Researcher: A lone tyrosine sits among valines and basic residues at this site on uS17, a protein of the bacterial small ribosomal subunit.

The target sequence is: MTEATEVNVTESTAPAPKEKSVQKRRRGYVVSDKMDKTIVVEVEDRKSHSLYGKIVRSTKRVKAHDEDNTAGVGDLVLIEETRPLSKDKHFRLVEIVEKAR

The starting antibody Fv is: VH: DVQLQESGPSLVKPSQTLSLTCSVTGDSITDDFWSWIRKFPGNRLEYMGYVDLDGDTEYNPSLKSRISITRDTSKNQYYLDLNSVTTEDTATYYCANGSMEYWGQGTLVTVSA VL: DIVLTQSPATLSVTPGNSVSLSCRASQSVRNALHWYQQKSHESPRLLIKYASILLSGIPSRFSGSGSGTDFTLSINSVETEDFGMYFCQQTLSSPYTFGGGTKLEIK

Co-folded model of the target and the binder:
């Protein structure tokens, strides 16, 4: 931006900021952190909000990558879908939204 | 909606293997964790173990030498095998999903000579 | 093993009154404490997960609080359908132990 005049569009060919959301993100509680660099997260999918106010949900457990082993059981985390990192590990930890006390 | 149903014998002799089946409908067993829980006479609940998404297991240490939890993804079923039973294994056995939101109705298994 | 001690063992209440059920852990379980209801001849029913998260379909008169070692299940204005057994369970570390239960009965 402040470098040269012909780059007045910030990195005109640069990848868009992460807010473009090319990957699906989920929130959920960590249910296991026993494995090295892997957490199990319980995620809830809301399918449709019926006209009667009923929330239809499905709750499943998924494995996510936690490179630095930072998340613990009970933490509320944000995870993001990735390429398969192992047989059934298709997510990575993005951030810990709320630490369990 | 997910439904679970236990099946198997209601009477097992001491020293034999207790074998139970949980039939799952409304979801694929490859998409969640699946648990076994038992309730003894006197209202004591015991978590026995689970099988995970990969087919790997974790067991209550008190049962580790006797328990096996397996699954058959083609039948959408998972199983409990408890070896070398005694009368102290008499209980109502439940299957449940990983979040414990869906439970089978339970099956009473009596261990008696 | 983490021991969960529930008190009281039996709680008699007149419908319409409010009650609190206690679960105490022998060591911290953080927020990994869950509450179940079990009525006669039924399977356990999960009411509250992670100390305070009310499951969908559970009446709002149920609530949970606490962290660490001391947890409370509260029922505001008990209804006749609420009578039965209540269990807590921790899932911080294996084995995932249950409490001994509190029987909620009509006074």

Modeller: Every structure and binding outcome here is a computed prediction, not a measurement. Numbering is sequential along each chain. Binder residues are marked VH or VL, and unmarked ones are the target's.

Researcher: Does VL Tyr50Trp, in CDR-L2, bind better or worse than the start?

Modeller: Better, by prediction, so it becomes the current lead. The tyrosine rests against Tyr29, Val31 and Gly74. Tryptophan keeps these and reaches Val30 and Val73, probably because its larger ring covers more of this hydrophobic patch.

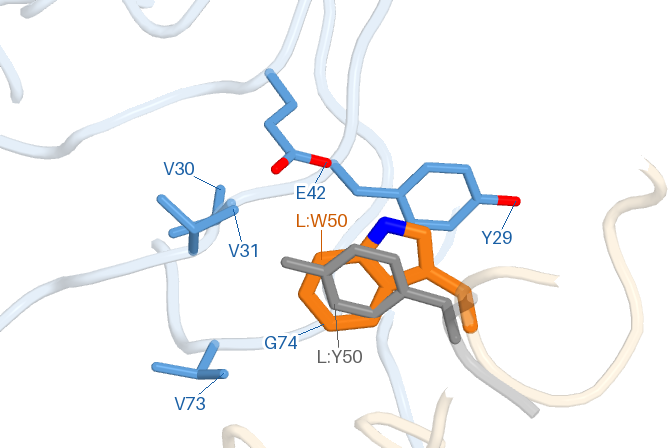
VL Tyr50Trp near Tyr29, Val31 and Gly74, with the old side chain gray, the new one orange and target residues blue. Dashes in these pictures mark polar contacts in a single prediction; some don't hold up in repeat predictions, and the text doesn't count them.

Researcher: Does VH Phe33Pro, in CDR-H1, strengthen binding?

Modeller: No, predicted binding gets far weaker. Phenylalanine lies against Val40 and Arg61, while the variant has no reliable placement on the target. Proline's constrained backbone may distort the loop.

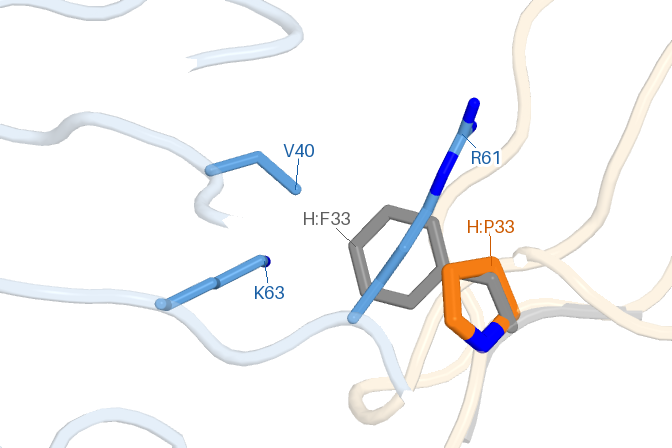
VH Phe33Pro, overlaid on the earlier pose, with Val40, Arg61 and Lys63.

Researcher: Is VH Asp32Tyr, next door, deleterious?

Modeller: Yes, in the model. Aspartate touches Lys60 and hydrogen-bonds to the Arg61 backbone. Tyrosine meets Thr59 and Lys60 but loses that bond, and the salt bridge from VH Asp27 to Lys60 goes too. A bulky, neutral ring may suit this basic stretch poorly.

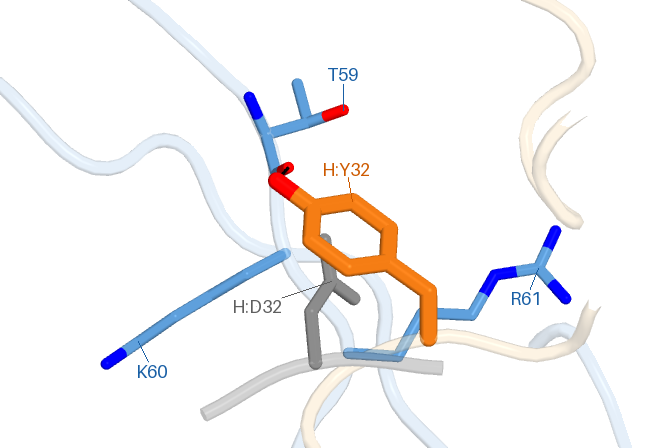
VH Asp32Tyr with Thr59, Lys60 and Arg61.

Researcher: Would VH Asp32Glu be better or worse to order?

Modeller: Neither, its predicted binding is about the same. Glutamate keeps the Lys60 contact and the bond to Arg61's backbone, suggesting either acid serves.

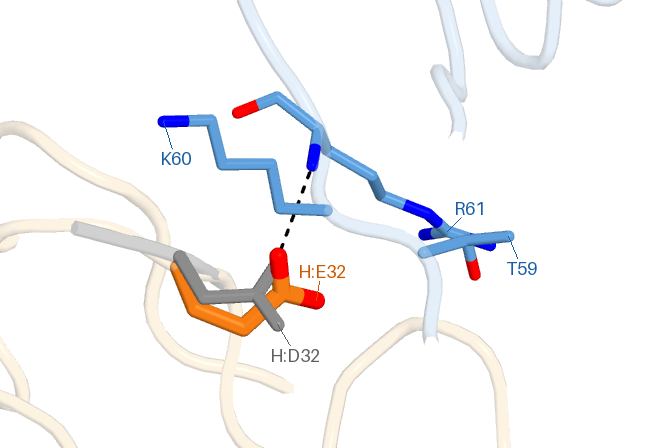
VH Asp32Glu with Thr59, Lys60 and Arg61.

Researcher: Does VH Ser99Gly, in CDR-H3, strengthen binding?

Modeller: No, modelled binding stays about level. Serine's hydrogen bond to the Thr59 backbone goes, and glycine only grazes the target. A new bond from VL Trp50 to Glu42 may compensate.

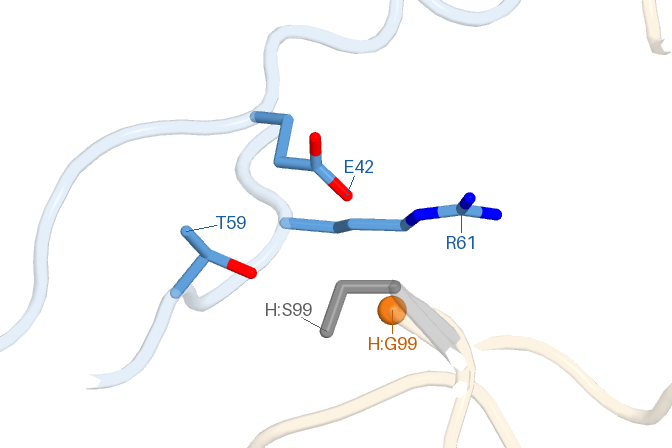
VH Ser99Gly with Glu42, Thr59 and Arg61.

Researcher: Is it deleterious to combine VH Ser99Gly, VL Trp50Tyr and, in CDR-L3, VL Thr91Val?

Modeller: Yes, severely so by prediction, and no credible bound arrangement emerges. The glycine is neutral alone, the tyrosine undoes the earlier gain, and the threonine only brushes Val73 in the current lead. These contacts don't explain so large a drop, and no single mutation can be blamed.

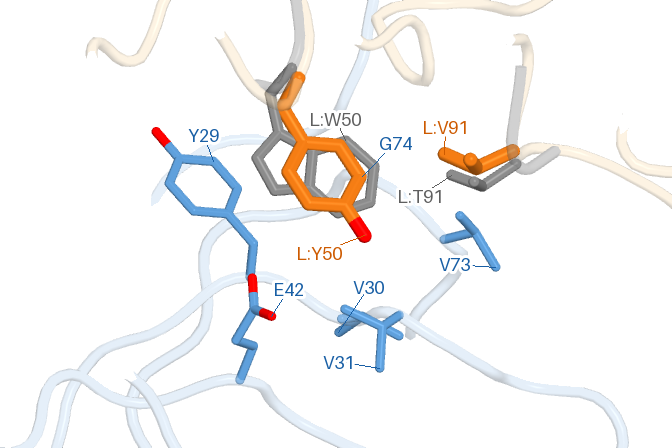
VL Trp50Tyr and VL Thr91Val with Tyr29, Val31, Val73 and Gly74.

Researcher: Is VH Ser99Lys better or worse?

Modeller: Far worse, as computed. Lysine still bonds to Thr59, but the binder shifts. VH Asp52 loses its salt bridge to Lys63, and VH Asp32 its bond to Arg61's backbone. Since serine and glycine both fit, length or positive charge near Lys60 and Arg61 is the likely problem.

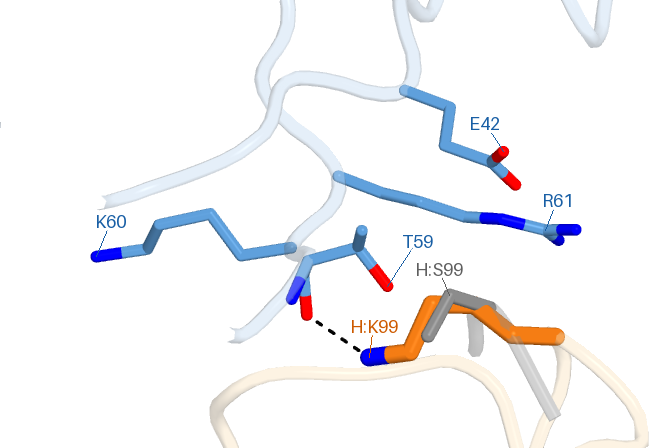
VH Ser99Lys with Glu42, Thr59, Lys60 and Arg61.

Researcher: Does VL Leu92Tyr, in CDR-L3, strengthen binding?

Modeller: No, it is predicted to stay about the same. Tyrosine leans on Val73 as leucine does, and the ring finds no new partner.

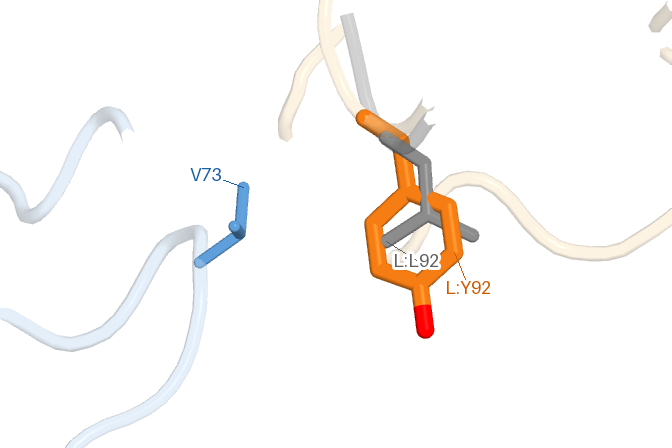
VL Leu92Tyr beside Val73.

Researcher: Is VL Leu92Val deleterious?

Modeller: No, the model finds it neutral. The shorter valine scarcely reaches Val73, so this contact seems to contribute little.

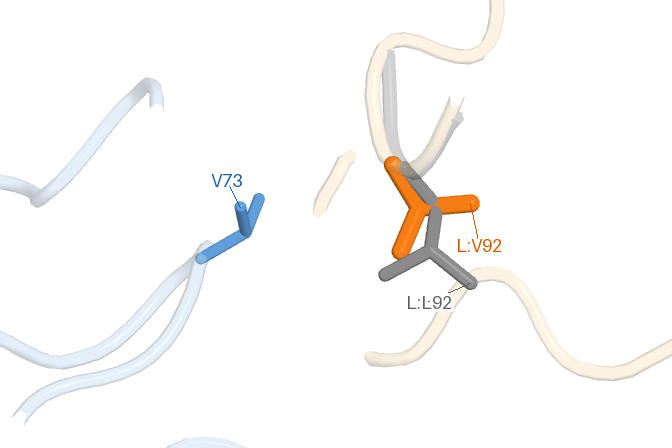
VL Leu92Val beside Val73.

Researcher: Are VH Phe33Tyr, VL Trp50Tyr and VL Leu92Tyr together better or worse?

Modeller: Worse; predicted binding drops. VH Tyr33 retains Val40 and Arg61, and VL Tyr92 retains Val73, but VL Tyr50 gives up Val30, Val31 and Val73. That reduced coverage is a plausible cause, though this variant doesn't isolate it.

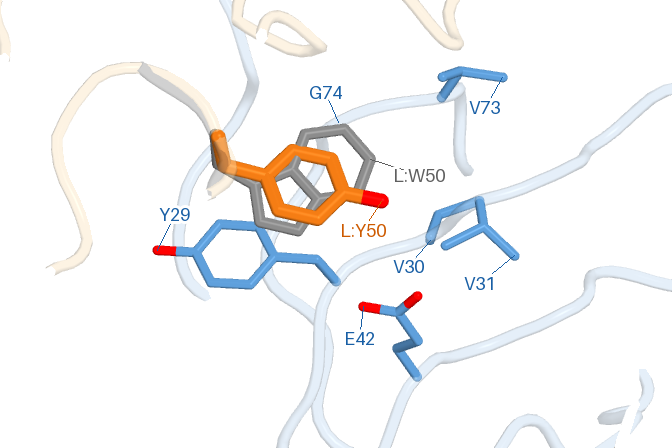
VL Trp50Tyr with Tyr29, Val30, Val31, Val73 and Gly74.

Researcher: Does VH Asp32Tyr strengthen binding when joined by VH Leu53Asn and VH Asp54Tyr in CDR-H2?

Modeller: No, modelled binding weakens. VH Tyr32 bonds to Asp45, Lys47 and Ser58, but again loses Arg61's backbone. VH position 53 is peripheral before and after. VH Tyr54 replaces a like-charge approach to Asp88 with a backbone hydrogen bond, yet forfeits the Lys63 salt bridge. Removing acids from a basic surface may outweigh the new bonds.

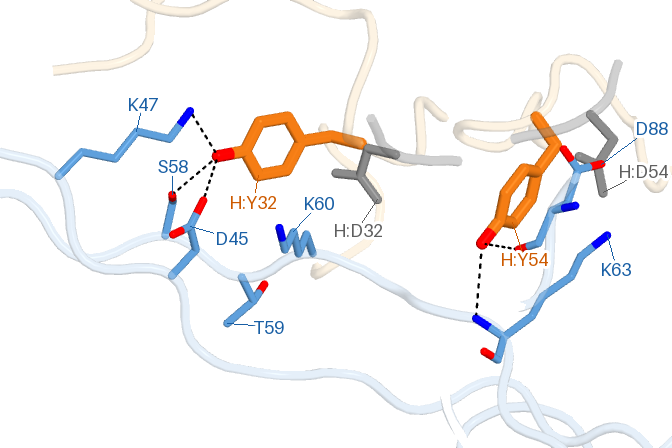
VH Asp32Tyr and VH Asp54Tyr with Asp45, Lys47, Ser58, Lys60, Lys63 and Asp88.

Researcher: Is VL Arg30Met, in CDR-L1, deleterious?

Modeller: No, it is expected to be neutral. Methionine loses arginine's salt bridge to Asp75 and its bond to Ala100's backbone, but still lies along Ala100 and Arg101. The charge appears dispensable.

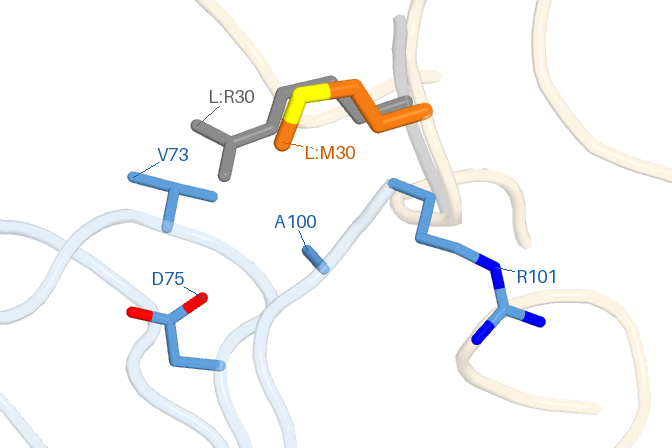
VL Arg30Met with Val73, Asp75, Ala100 and Arg101.

Researcher: Is VL Ala32Val, in the same loop, better or worse?

Modeller: Better; predicted binding improves, and this becomes the current lead. Alanine hardly reaches Val73, whereas valine sits against it. The added hydrophobic contact apparently outweighs losses elsewhere, including the bond from VH Asp32 to Arg61 and the bridge from VH Asp52 to Lys63.

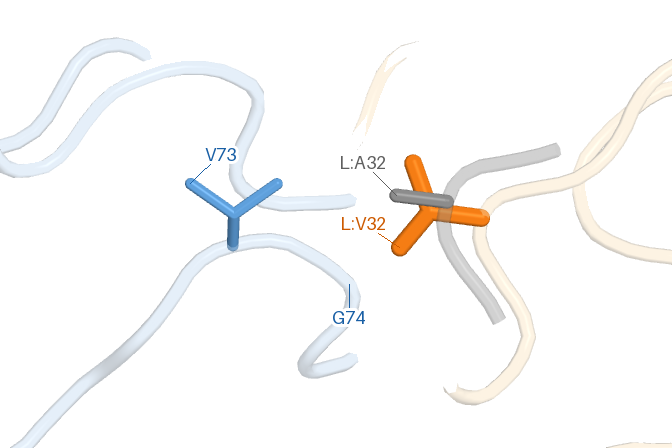
VL Ala32Val with Val73 and Gly74.

Researcher: Does the neighbouring VL Asn31Ile strengthen binding?

Modeller: No, computed binding gets weaker. Asparagine hydrogen-bonds to the Gly74 backbone. Isoleucine's side chain cannot, and touches Tyr29 and Ala100 instead. This spot seems to need a polar partner.

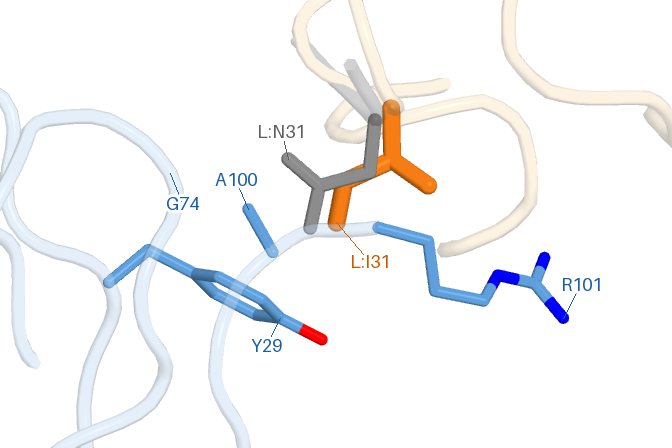
VL Asn31Ile with Tyr29, Gly74, Ala100 and Arg101.

Researcher: Is VL Trp50Val deleterious?

Modeller: Yes, the predicted loss is large. Valine keeps Tyr29 but loses Val31 and Gly74. With tryptophan also outperforming tyrosine, a broad ring seems to matter more than hydrophobicity alone.

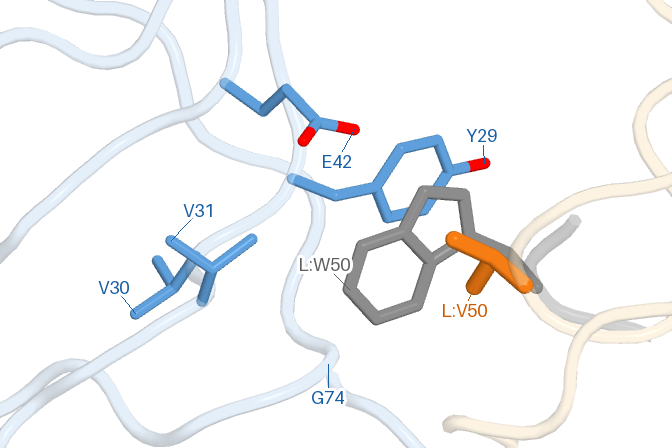
VL Trp50Val with Tyr29, Val31 and Gly74.

Researcher: Is a variant with VH Phe33Asp, VH Tyr102Leu in CDR-H3 and VL Ile53Val in CDR-L2 better or worse?

Modeller: Better in the model, and all three carry into the current lead. VH Asp33 trades phenylalanine's contacts with Val40 and Arg61 for a salt bridge to Arg61. VH position 102 moves from Ser58 to Val56 and Arg57, while VL Val53 stays against Tyr29. VH Asp27 and VH Asp32 also gain salt bridges to Arg57. Better charge pairing is a plausible reason, but no mutation earns the credit alone.

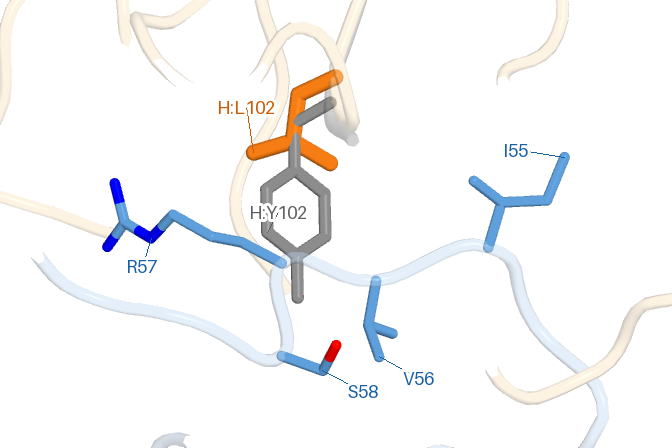
VH Tyr102Leu with Ile55, Val56, Arg57 and Ser58.

Researcher: Does VL Arg30Tyr strengthen binding?

Modeller: No, predicted binding stays about the same. Tyrosine drops arginine's bond to the Val73 backbone but, like methionine, keeps Ala100 and Arg101.

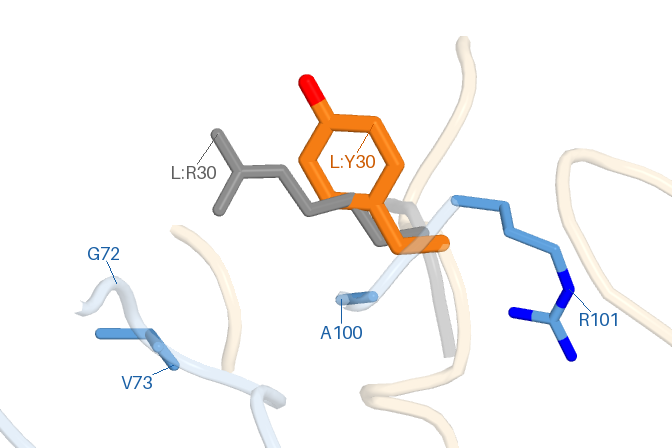
VL Arg30Tyr with Gly72, Val73, Ala100 and Arg101.

Researcher: Which design is best overall?

Modeller: The one carrying VL Tyr50Trp, VL Ala32Val, VL Ile53Val, VH Phe33Asp and VH Tyr102Leu. It is predicted to bind far better than the start, with a confidently modelled interface.

Its sequence is: VH: DVQLQESGPSLVKPSQTLSLTCSVTGDSITDDDWSWIRKFPGNRLEYMGYVDLDGDTEYNPSLKSRISITRDTSKNQYYLDLNSVTTEDTATYYCANGSMELWGQGTLVTVSA VL: DIVLTQSPATLSVTPGNSVSLSCRASQSVRNVLHWYQQKSHESPRLLIKWASVLLSGIPSRFSGSGSGTDFTLSINSVETEDFGMYFCQQTLSSPYTFGGGTKLEIK

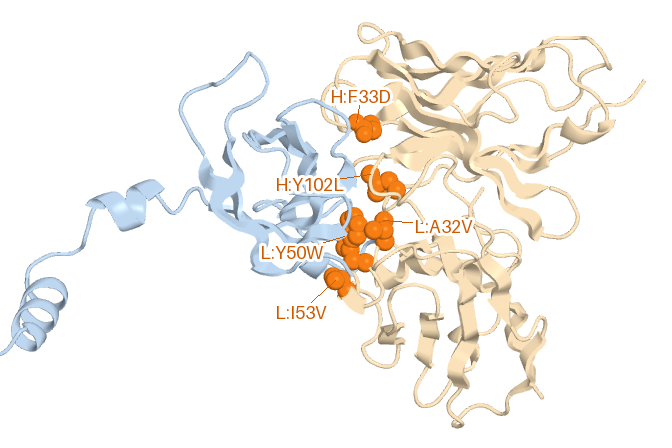
The final complex, with the target pale blue, the binder pale orange and side chains that differ from the start as orange spheres.

Researcher: What does this target want from a binder?

Modeller: The predictions favor hydrophobic coverage from VL: tryptophan at VL 50 over Tyr29, Val31 and Gly74, and valine at VL 32 against Val73. Between them, VL Asn31 supplies a polar partner for the Gly74 backbone. VL 30 and VL 92 tolerate the replacements tried.

From VH, they favor acids facing basic residues. In the best design, VH Asp27 and VH Asp32 pair with Arg57, VH Asp33 with Arg61, VH Asp54 with Lys63, and VH Glu58 with Lys34, though most of these pairs are not tested singly. VH 99 does best small. The predictions argue against a smaller side chain at VL 50, isoleucine at VL 31, tyrosine at VH 32, proline at VH 33 and lysine at VH 99.